Target, an Abi family protein from Actinomycetes (possibly a single domain): MSSCTPLEVLLRTRFAYAYGRHVGVTGMFARGEGFTQSPHPGAKRVEEHALSNLDRSKEAFVAHYRDEIKQGHTCKPEAYDRMPIWVAVEAFSFGSLSRLIEASSDSGVLDDIAESMNTSRKLLPGQVKSFVYLRNRIAHCAQLWNHRVRDVPGLQPKATRKIKQKYRNFSDHSNYKILVALDDVATRSRISIGWLSETIEPVLDKHRLLARGIAEPARYGELSPD

Starting nanobody, with both chains numbered sequentially: EVQLVESGGGLVQPGGSLRLSCAASDYTISFPVMGWYRQAPGKGREFVAAIFYGGGTFYADSVKGRFTISRDNSKNTVYLQMNSLRAEDTAVYYCAAYSRSRGVFLYWGQGTQVTVSS

A model of the two together, with the target as the first chain:
């Protein structure tokens, strides 16, 4: 239950590498370098989500950097000036990482991540947001079936054509669509092959009520008895 | 349970060279990033160099062109070739390796002393 998915691990690693290449290795992330900010007055800067994670972290590797910069007792970006991005990303929530990836469209960082994962730069931010949503529901033992997803991921055109051959029928606002996107990205990234078909589908085949609830939540009342 | 073992430190004259090595004790763990940090007396621990599993490298500005990081993934070992050493390079050098396998994300070695003195 405690496993971060291999995909979450990959995203943290790829973001750290791409950010280090295109922006800087230490400290710049805490100062907002390389991130596109919201144009709305009063909007929270995107790096503040990640800074909140660092400031609140009880991990020794984070405290190490905070404790080295004790002059003035301020929770300012300079506390993390010596922290490498690949150390910092381990303290970010998956939600904060998703926000930083989405904000990285103008720096070359998003392009680098998408290229390294053989996936679409246009789709990746929305897909990652959906993966965060799914992970949070699983982590809280939340019900996946019979639930309409508000923010649905896009699928690449090749994945769409293969959906008819590979996956069960599903509605556009289903958690199953998120599983399809996850399987596609994992396959393209060489993390796994056949995860959905070999791990998830056997469970769904044994529990048709659950399968309909996950794939076609709006049609839940039409399910046959098991 | 994971132990990082550094070697190669010592006393060297300015302009000299040293090669540091660091081996991880657990071959079943893959380390996406390995690297070197250093701490001089009275200062904080600072980043020196890092190398990603796929070979990408990063260096602090103070060591670019003089230090070269490399790794042998089959041995879970990282190396730091330090050339044109200066007095300001005097520090305890710590090996670091990142992993997510145990909820401890960053493993540190015990450190090896490098002293550059005439």
């Amino acid at each position: 239950m405690s496993s971060c998915t291999p995909l979450e691990v990959l995203l943290r690693t790829r973001f750290a590498y791409a950010y280090g290449r295109h922006v800087g290795v230490t400290g710049m992330f805490a100062r907002g370098e390389g991130f596109t900010q919201s144009p709305h007055p009063g909007a929270k800067r995107v790096e503040e989500h990640a800074l909140s994670n660092l400031d609140r972290s009880k991990e020794a590797f984070v405290a190490h950097y905070r404790d080295e910069i004790k002059q003035g007792h301020t929770c300012k970006p300079e506390a993390y000036d010596r922290m490498p991005i690949w150390v910092a990303v381990e303290a970010f929530s998956f939600g904060s990482l998703s926000r930083l990836i989405e904000a990285s469209s103008d720096s070359g960082v998003l392009d680098d991540i998408a290229e390294s994962m053989n996936t679409s730069r246009k789709l990746l931010p929305g897909q990652v947001k959906s993966f965060v949503y799914l992970r949070n529901r699983i982590a809280h033992c939340a019900q996946l079936w019979n639930h309409r997803v508000r923010d649905v991921p896009g699928l690449q055109p090749k994945a769409t054509r293969k959906i008819k051959q590979k996956y069960r029928n599903f509605s556009d606002h289903s958690n199953y669509k998120i599983l399809v996107a996850l399987d596609d990205v994992a396959t393209r990234s060489r993390i796994s092959i056949g995860w959905l078909s070999e791990t998830i589908e056997p469970v769904l085949d044994k529990h048709r009520l659950l399968a309909r609830g996950i794939a076609e939540p709006a049609r839940y009342g039409e399910l046959s008895p098991d | 349970e994971v132990q990082l073992v550094e070697s190669g430190g010592g006393l060297v004259q300015p302009g000299g060279s040293l090669r540091l090595s660091c081996a991880a004790s657990d071959y079943t763990i893959s380390f996406p990033v390995m690297g070197w940090y250093r701490q001089a007396p009275g200062k904080g621990r600072e980043f020196v160099a890092a190398i990603f599993y796929g070979g990408g490298t990063f260096y602090a500005d103070s060591v670019k062109g003089r230090f070269t990081i490399s790794r042998d993934n089959s041995k879970n070992t990282v190396y730091l070739q330090m050339n044109s050493l200066r007095a300001e390079d005097t520090a305890v050098y710590y090996c670091a390796a990142y992993s997510r396998s145990r909820g401890v994300f960053l493993y540190w070695g015990q450190g090896t002393q490098v002293t550059v003195s005439s």

All structures and outcomes described here were predicted by a model, and none was measured.

The first variant changed the binder's Val33 to Ser, Phe52 to Ala, Phe58 to Trp and Arg100 to Asn, and predicted affinity decreased. The first three residues had all rested against the target's Trp86, while Arg100 had formed a salt bridge with its Glu90. The variant could not be placed reliably, so lost packing and charge pairing were only likely causes. The starting design remained the baseline.

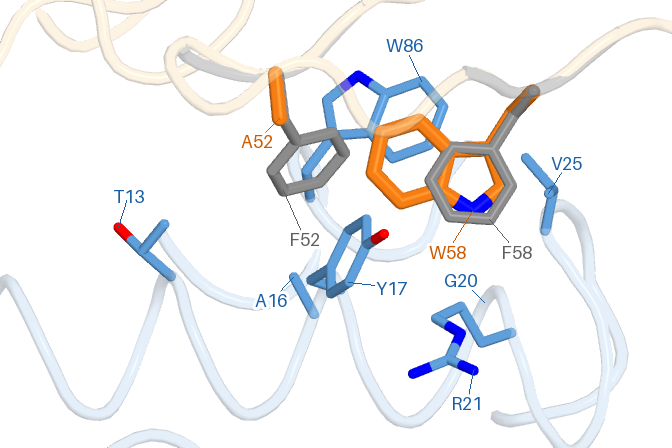
Phe58 to Trp and Phe52 to Ala, overlaid on the earlier pose near target Tyr17 and Trp86, with old side chains gray, new ones orange and target residues blue. Each close-up shows one of several predicted models, with close polar atoms joined by dashes; the text goes by what most predictions agree on, which may be fewer bonds.

Changing Gly56 to Arg in CDR2 was predicted to weaken binding. The glycine had only grazed the target's Tyr17. A long, charged side chain may have been hard to accommodate there, though no dependable structure emerged to show it.

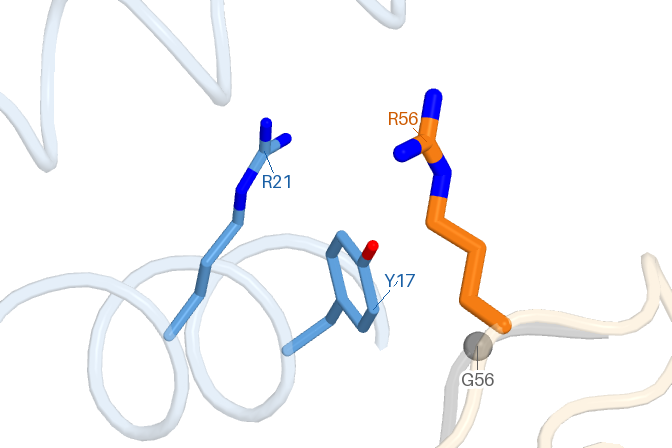
Gly56 to Arg beside target Tyr17 and Arg21.

With Pro32 to Leu in CDR1, the modelled interface improved greatly. Proline had made no consistent contact, whereas leucine packed against Thr13 on a target helix. That added nonpolar contact, perhaps helped by a less constrained backbone, apparently outweighed the loss of packing between binder Tyr37 and target Pro84. This variant became the baseline.

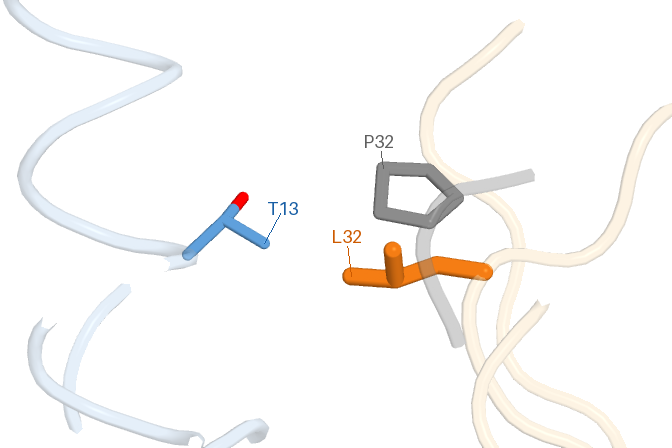
Pro32 to Leu beside target Thr13.

Combining Leu32 to Thr, Phe58 to Gly, Tyr98 to Phe and Arg100 to Gln sharply decreased predicted affinity. The edits shortened the side chain touching target Thr13, removed the ring lying across Tyr17 and Trp86, and eliminated the charge paired with Glu90. The resulting pose was uncertain, and no single edit could be blamed.

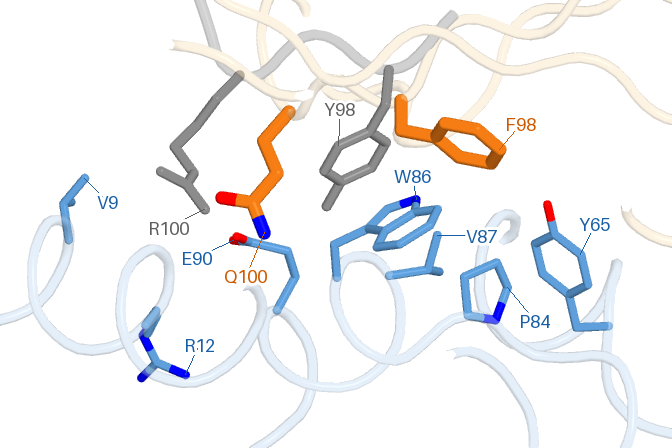
Arg100 to Gln and Tyr98 to Phe, overlaid on the earlier pose near target Val9, Trp86 and Glu90.

On its own, Phe58 to Glu was predicted to impair binding severely. This CDR2 ring had covered the target's Tyr17, Gly20, Arg21, Val25 and Trp86. Glutamate's contacts could not be established, but a carboxylate probably suited this largely nonpolar patch poorly, despite the nearby arginine.

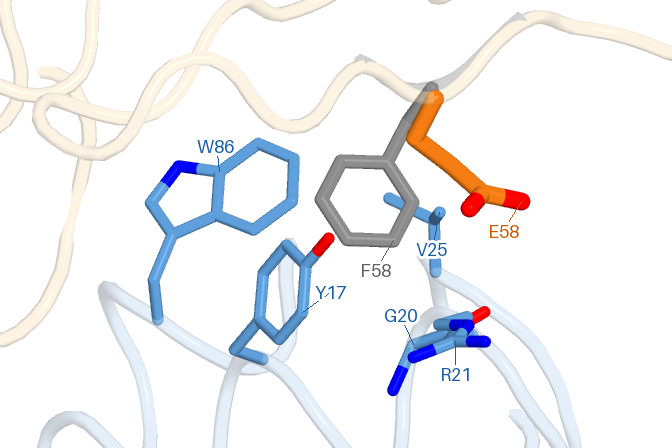
Phe58 to Glu, overlaid on the earlier pose among target Tyr17, Arg21, Val25 and Trp86.

Two CDR3 edits, Tyr98 to Phe and Arg100 to Thr, were together predicted to strengthen binding. In the baseline, Tyr98 had leaned only on target Glu90, while phenylalanine also reached Trp86 and Val87. Thr100 packed against Glu90, giving up arginine's salt bridge to it, hydrogen bond to Thr13 and contact with Val9. Broader hydrophobic packing may have more than repaid those losses, though neither edit was tested alone. Both were carried forward.

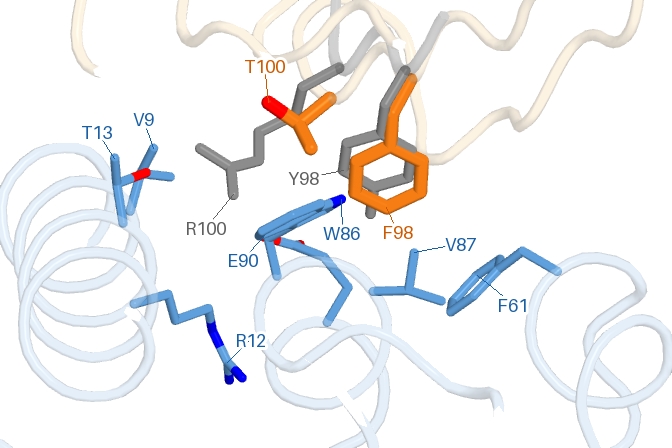
Tyr98 to Phe and Arg100 to Thr near target Thr13, Trp86, Val87 and Glu90.

The next variant carried Phe52 to Trp, Gly56 to Asp, Phe58 to Tyr and Leu106 to Phe, and the modelled interface deteriorated markedly. Both original phenylalanines had lain against target Tyr17 and Trp86, and Leu106 against His64 and Tyr65. Larger side chains may have crowded these sites, or the new charge may have interfered, but without a trustworthy pose the cause stayed open.

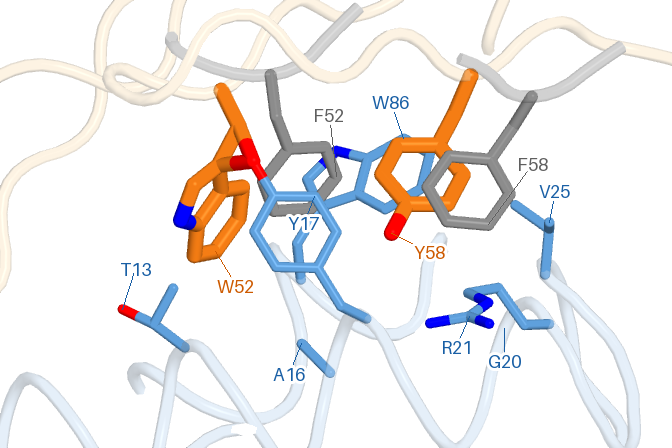
Phe58 to Tyr and Phe52 to Trp near target Tyr17, Val25 and Trp86.

Pairing Phe58 to Arg with Leu106 to Phe brought a large decrease in predicted affinity. A flexible, charged side chain replaced the ring on target Tyr17 and Trp86, and a bulkier one replaced the leucine at His64 and Tyr65. Either could have disrupted packing, and the model settled on no clear arrangement.

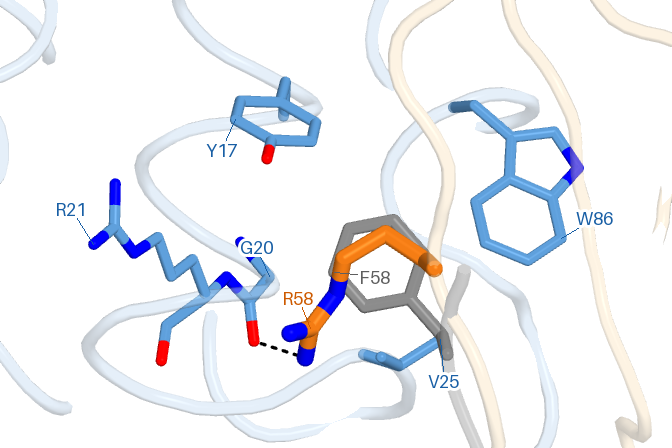
Phe58 to Arg among target Tyr17, Arg21, Val25 and Trp86.

Changing Leu106 to Ala in CDR3 was predicted to weaken binding greatly. Alanine was probably too short to preserve leucine's contacts with target His64 and Tyr65, although the variant's placement was too uncertain to confirm this.

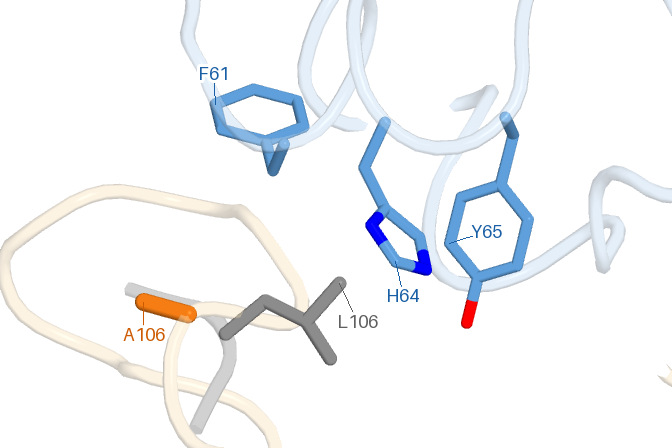
Leu106 to Ala, overlaid on the earlier pose near target Phe61, His64 and Tyr65.

With Leu106 to Glu, predicted affinity also fell steeply. No reliable pose was found. In this baseline, a charged group apparently could not stand in for leucine's nonpolar contact with the target's His64 and Tyr65 rings.

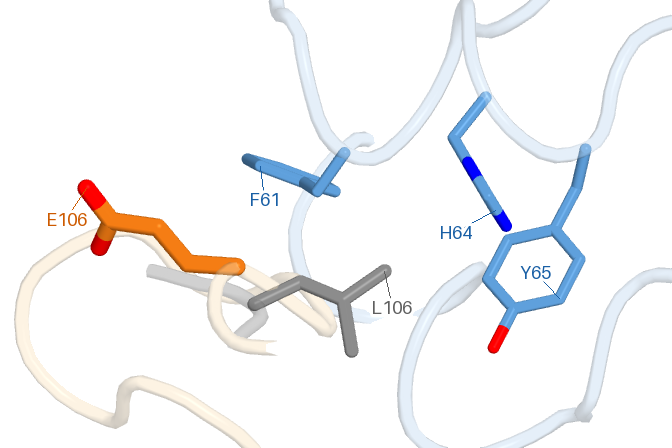
Leu106 to Glu, overlaid on the earlier pose near target Phe61, His64 and Tyr65.

Back in CDR2, Gly56 to Gln was predicted to impair binding. Glutamine packed against target Tyr17, which glycine had merely brushed, so the contacts did not explain the result. Taken with the arginine variant, it suggested that the loop benefited from glycine's small size or backbone freedom.

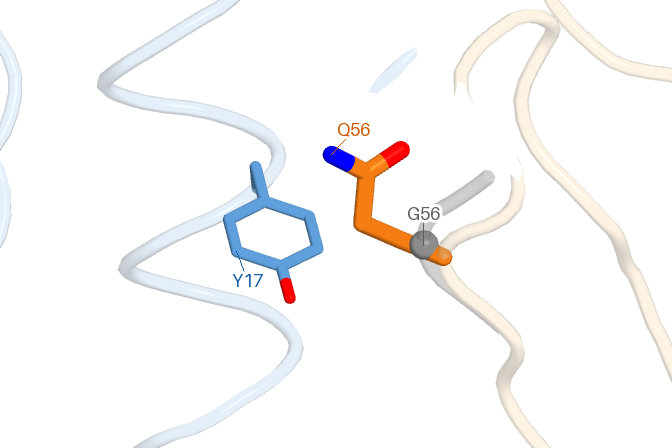
Gly56 to Gln beside target Tyr17.

A variant combining Tyr53 to Leu, Arg102 to Gly, Phe105 to Arg and Leu106 to Glu increased predicted affinity. Glu106 kept leucine's packing against target Tyr65 and added a hydrogen bond to it, but no longer packed against His64. Binder Phe58 also lost its contact with target Trp86. Position 53 in CDR2 and positions 102 and 105 in CDR3 had no persistent target contact before or after. Since Leu106 to Glu alone had fared badly, one or more of these companion edits presumably altered loop shape or local charge. All four entered the baseline.

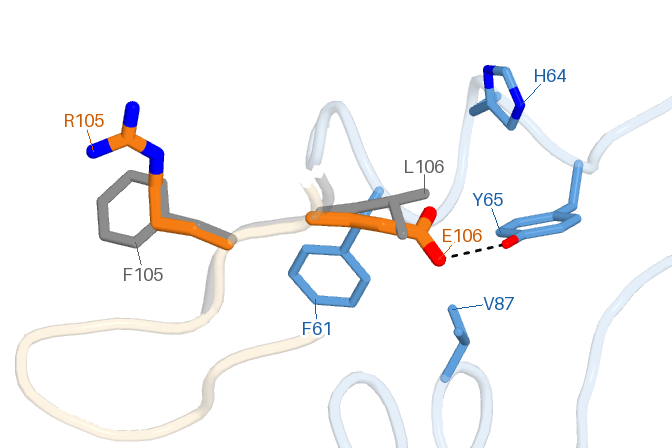
Leu106 to Glu and Phe105 to Arg, with target Phe61, His64, Tyr65 and Val87.

When Phe52 to Leu, Phe98 to Asp, Val104 to Thr and Glu106 to Gln were introduced together, the modelled interface deteriorated severely. Both rings had contacted target Trp86, Val104 had touched Phe61 and Glu90, and Glu106 had hydrogen-bonded to Tyr65. Losing aromatic surface and adding polarity at packed sites plausibly hurt, but the new contacts were unresolved and the edits' effects could not be separated.

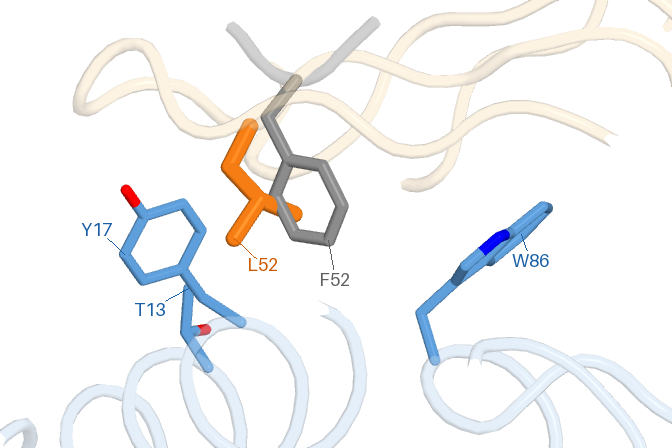
Phe52 to Leu near target Thr13, Tyr17 and Trp86.

Leu32 to Ile with Phe58 to Ser was predicted to weaken binding substantially. Isoleucine lost the packing against target Thr13 and only skimmed Trp86. Serine hydrogen-bonded to the backbone of target Gly20 but surrendered the ring's broad coverage. Elsewhere, binder Tyr37 lost its hold on target Tyr65, as did Phe47 on Thr26. New contacts from binder Phe52 to target Ala16 and from Glu106 to His64 evidently did not compensate, and the baseline was kept.

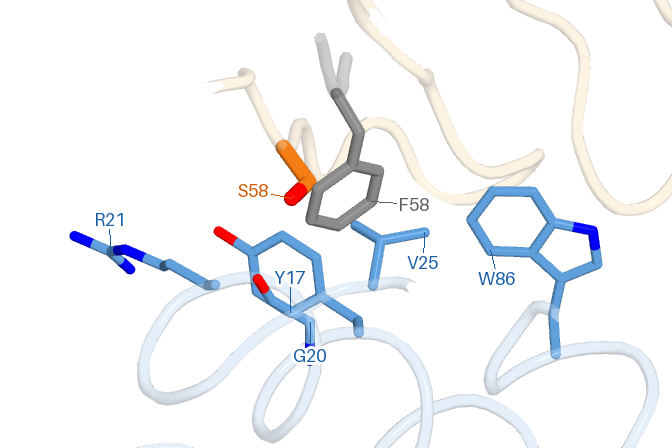
Phe58 to Ser among target Tyr17, Gly20, Arg21 and Val25.

The best design carried Pro32 to Leu, Tyr53 to Leu, Tyr98 to Phe, Arg100 to Thr, Arg102 to Gly, Phe105 to Arg and Leu106 to Glu. It had a confidently modelled interface and was predicted to bind far better than the start: EVQLVESGGGLVQPGGSLRLSCAASDYTISFLVMGWYRQAPGKGREFVAAIFLGGGTFYADSVKGRFTISRDNSKNTVYLQMNSLRAEDTAVYYCAAFSTSGGVREYWGQGTQVTVSS

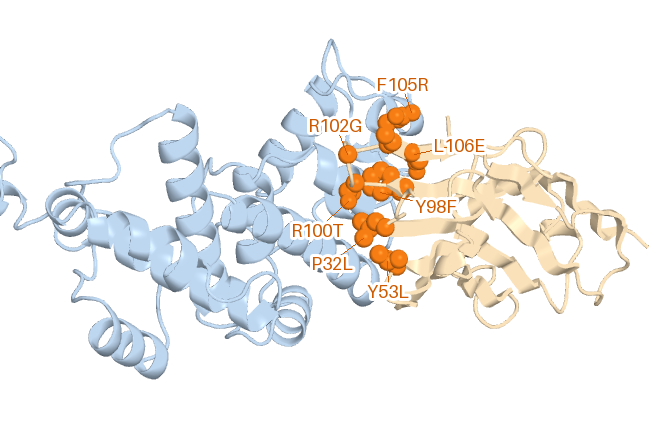
The final complex, with the target pale blue, the binder pale orange and side chains that differ from the start as orange spheres.

Overall, the predictions favored a binder that surrounded target Trp86 with nonpolar side chains: Val33, Phe47, Ala50, Phe52 and Phe98. They also favored leucine at binder position 32 against target Thr13, the only gain traced to a single edit, and phenylalanine at 58 across target Tyr17, Gly20, Arg21 and Val25. Target Glu90 needed no salt bridge when Phe98, Thr100 and Val104 packed around it. The framework contributed too, with Tyr37 on target Tyr65 and Pro84, and Trp108 on His64.

At binder position 106, the predictions supported leucine, or a glutamate hydrogen-bonded to target Tyr65 when the edits at 53, 102 and 105 accompanied it. They disfavored alanine or an unaccompanied glutamate there, as well as longer side chains in place of Gly56. Every variant that replaced Phe52 or Phe58 lost predicted affinity, even with other aromatics, although only Phe58 to Glu was tested in isolation.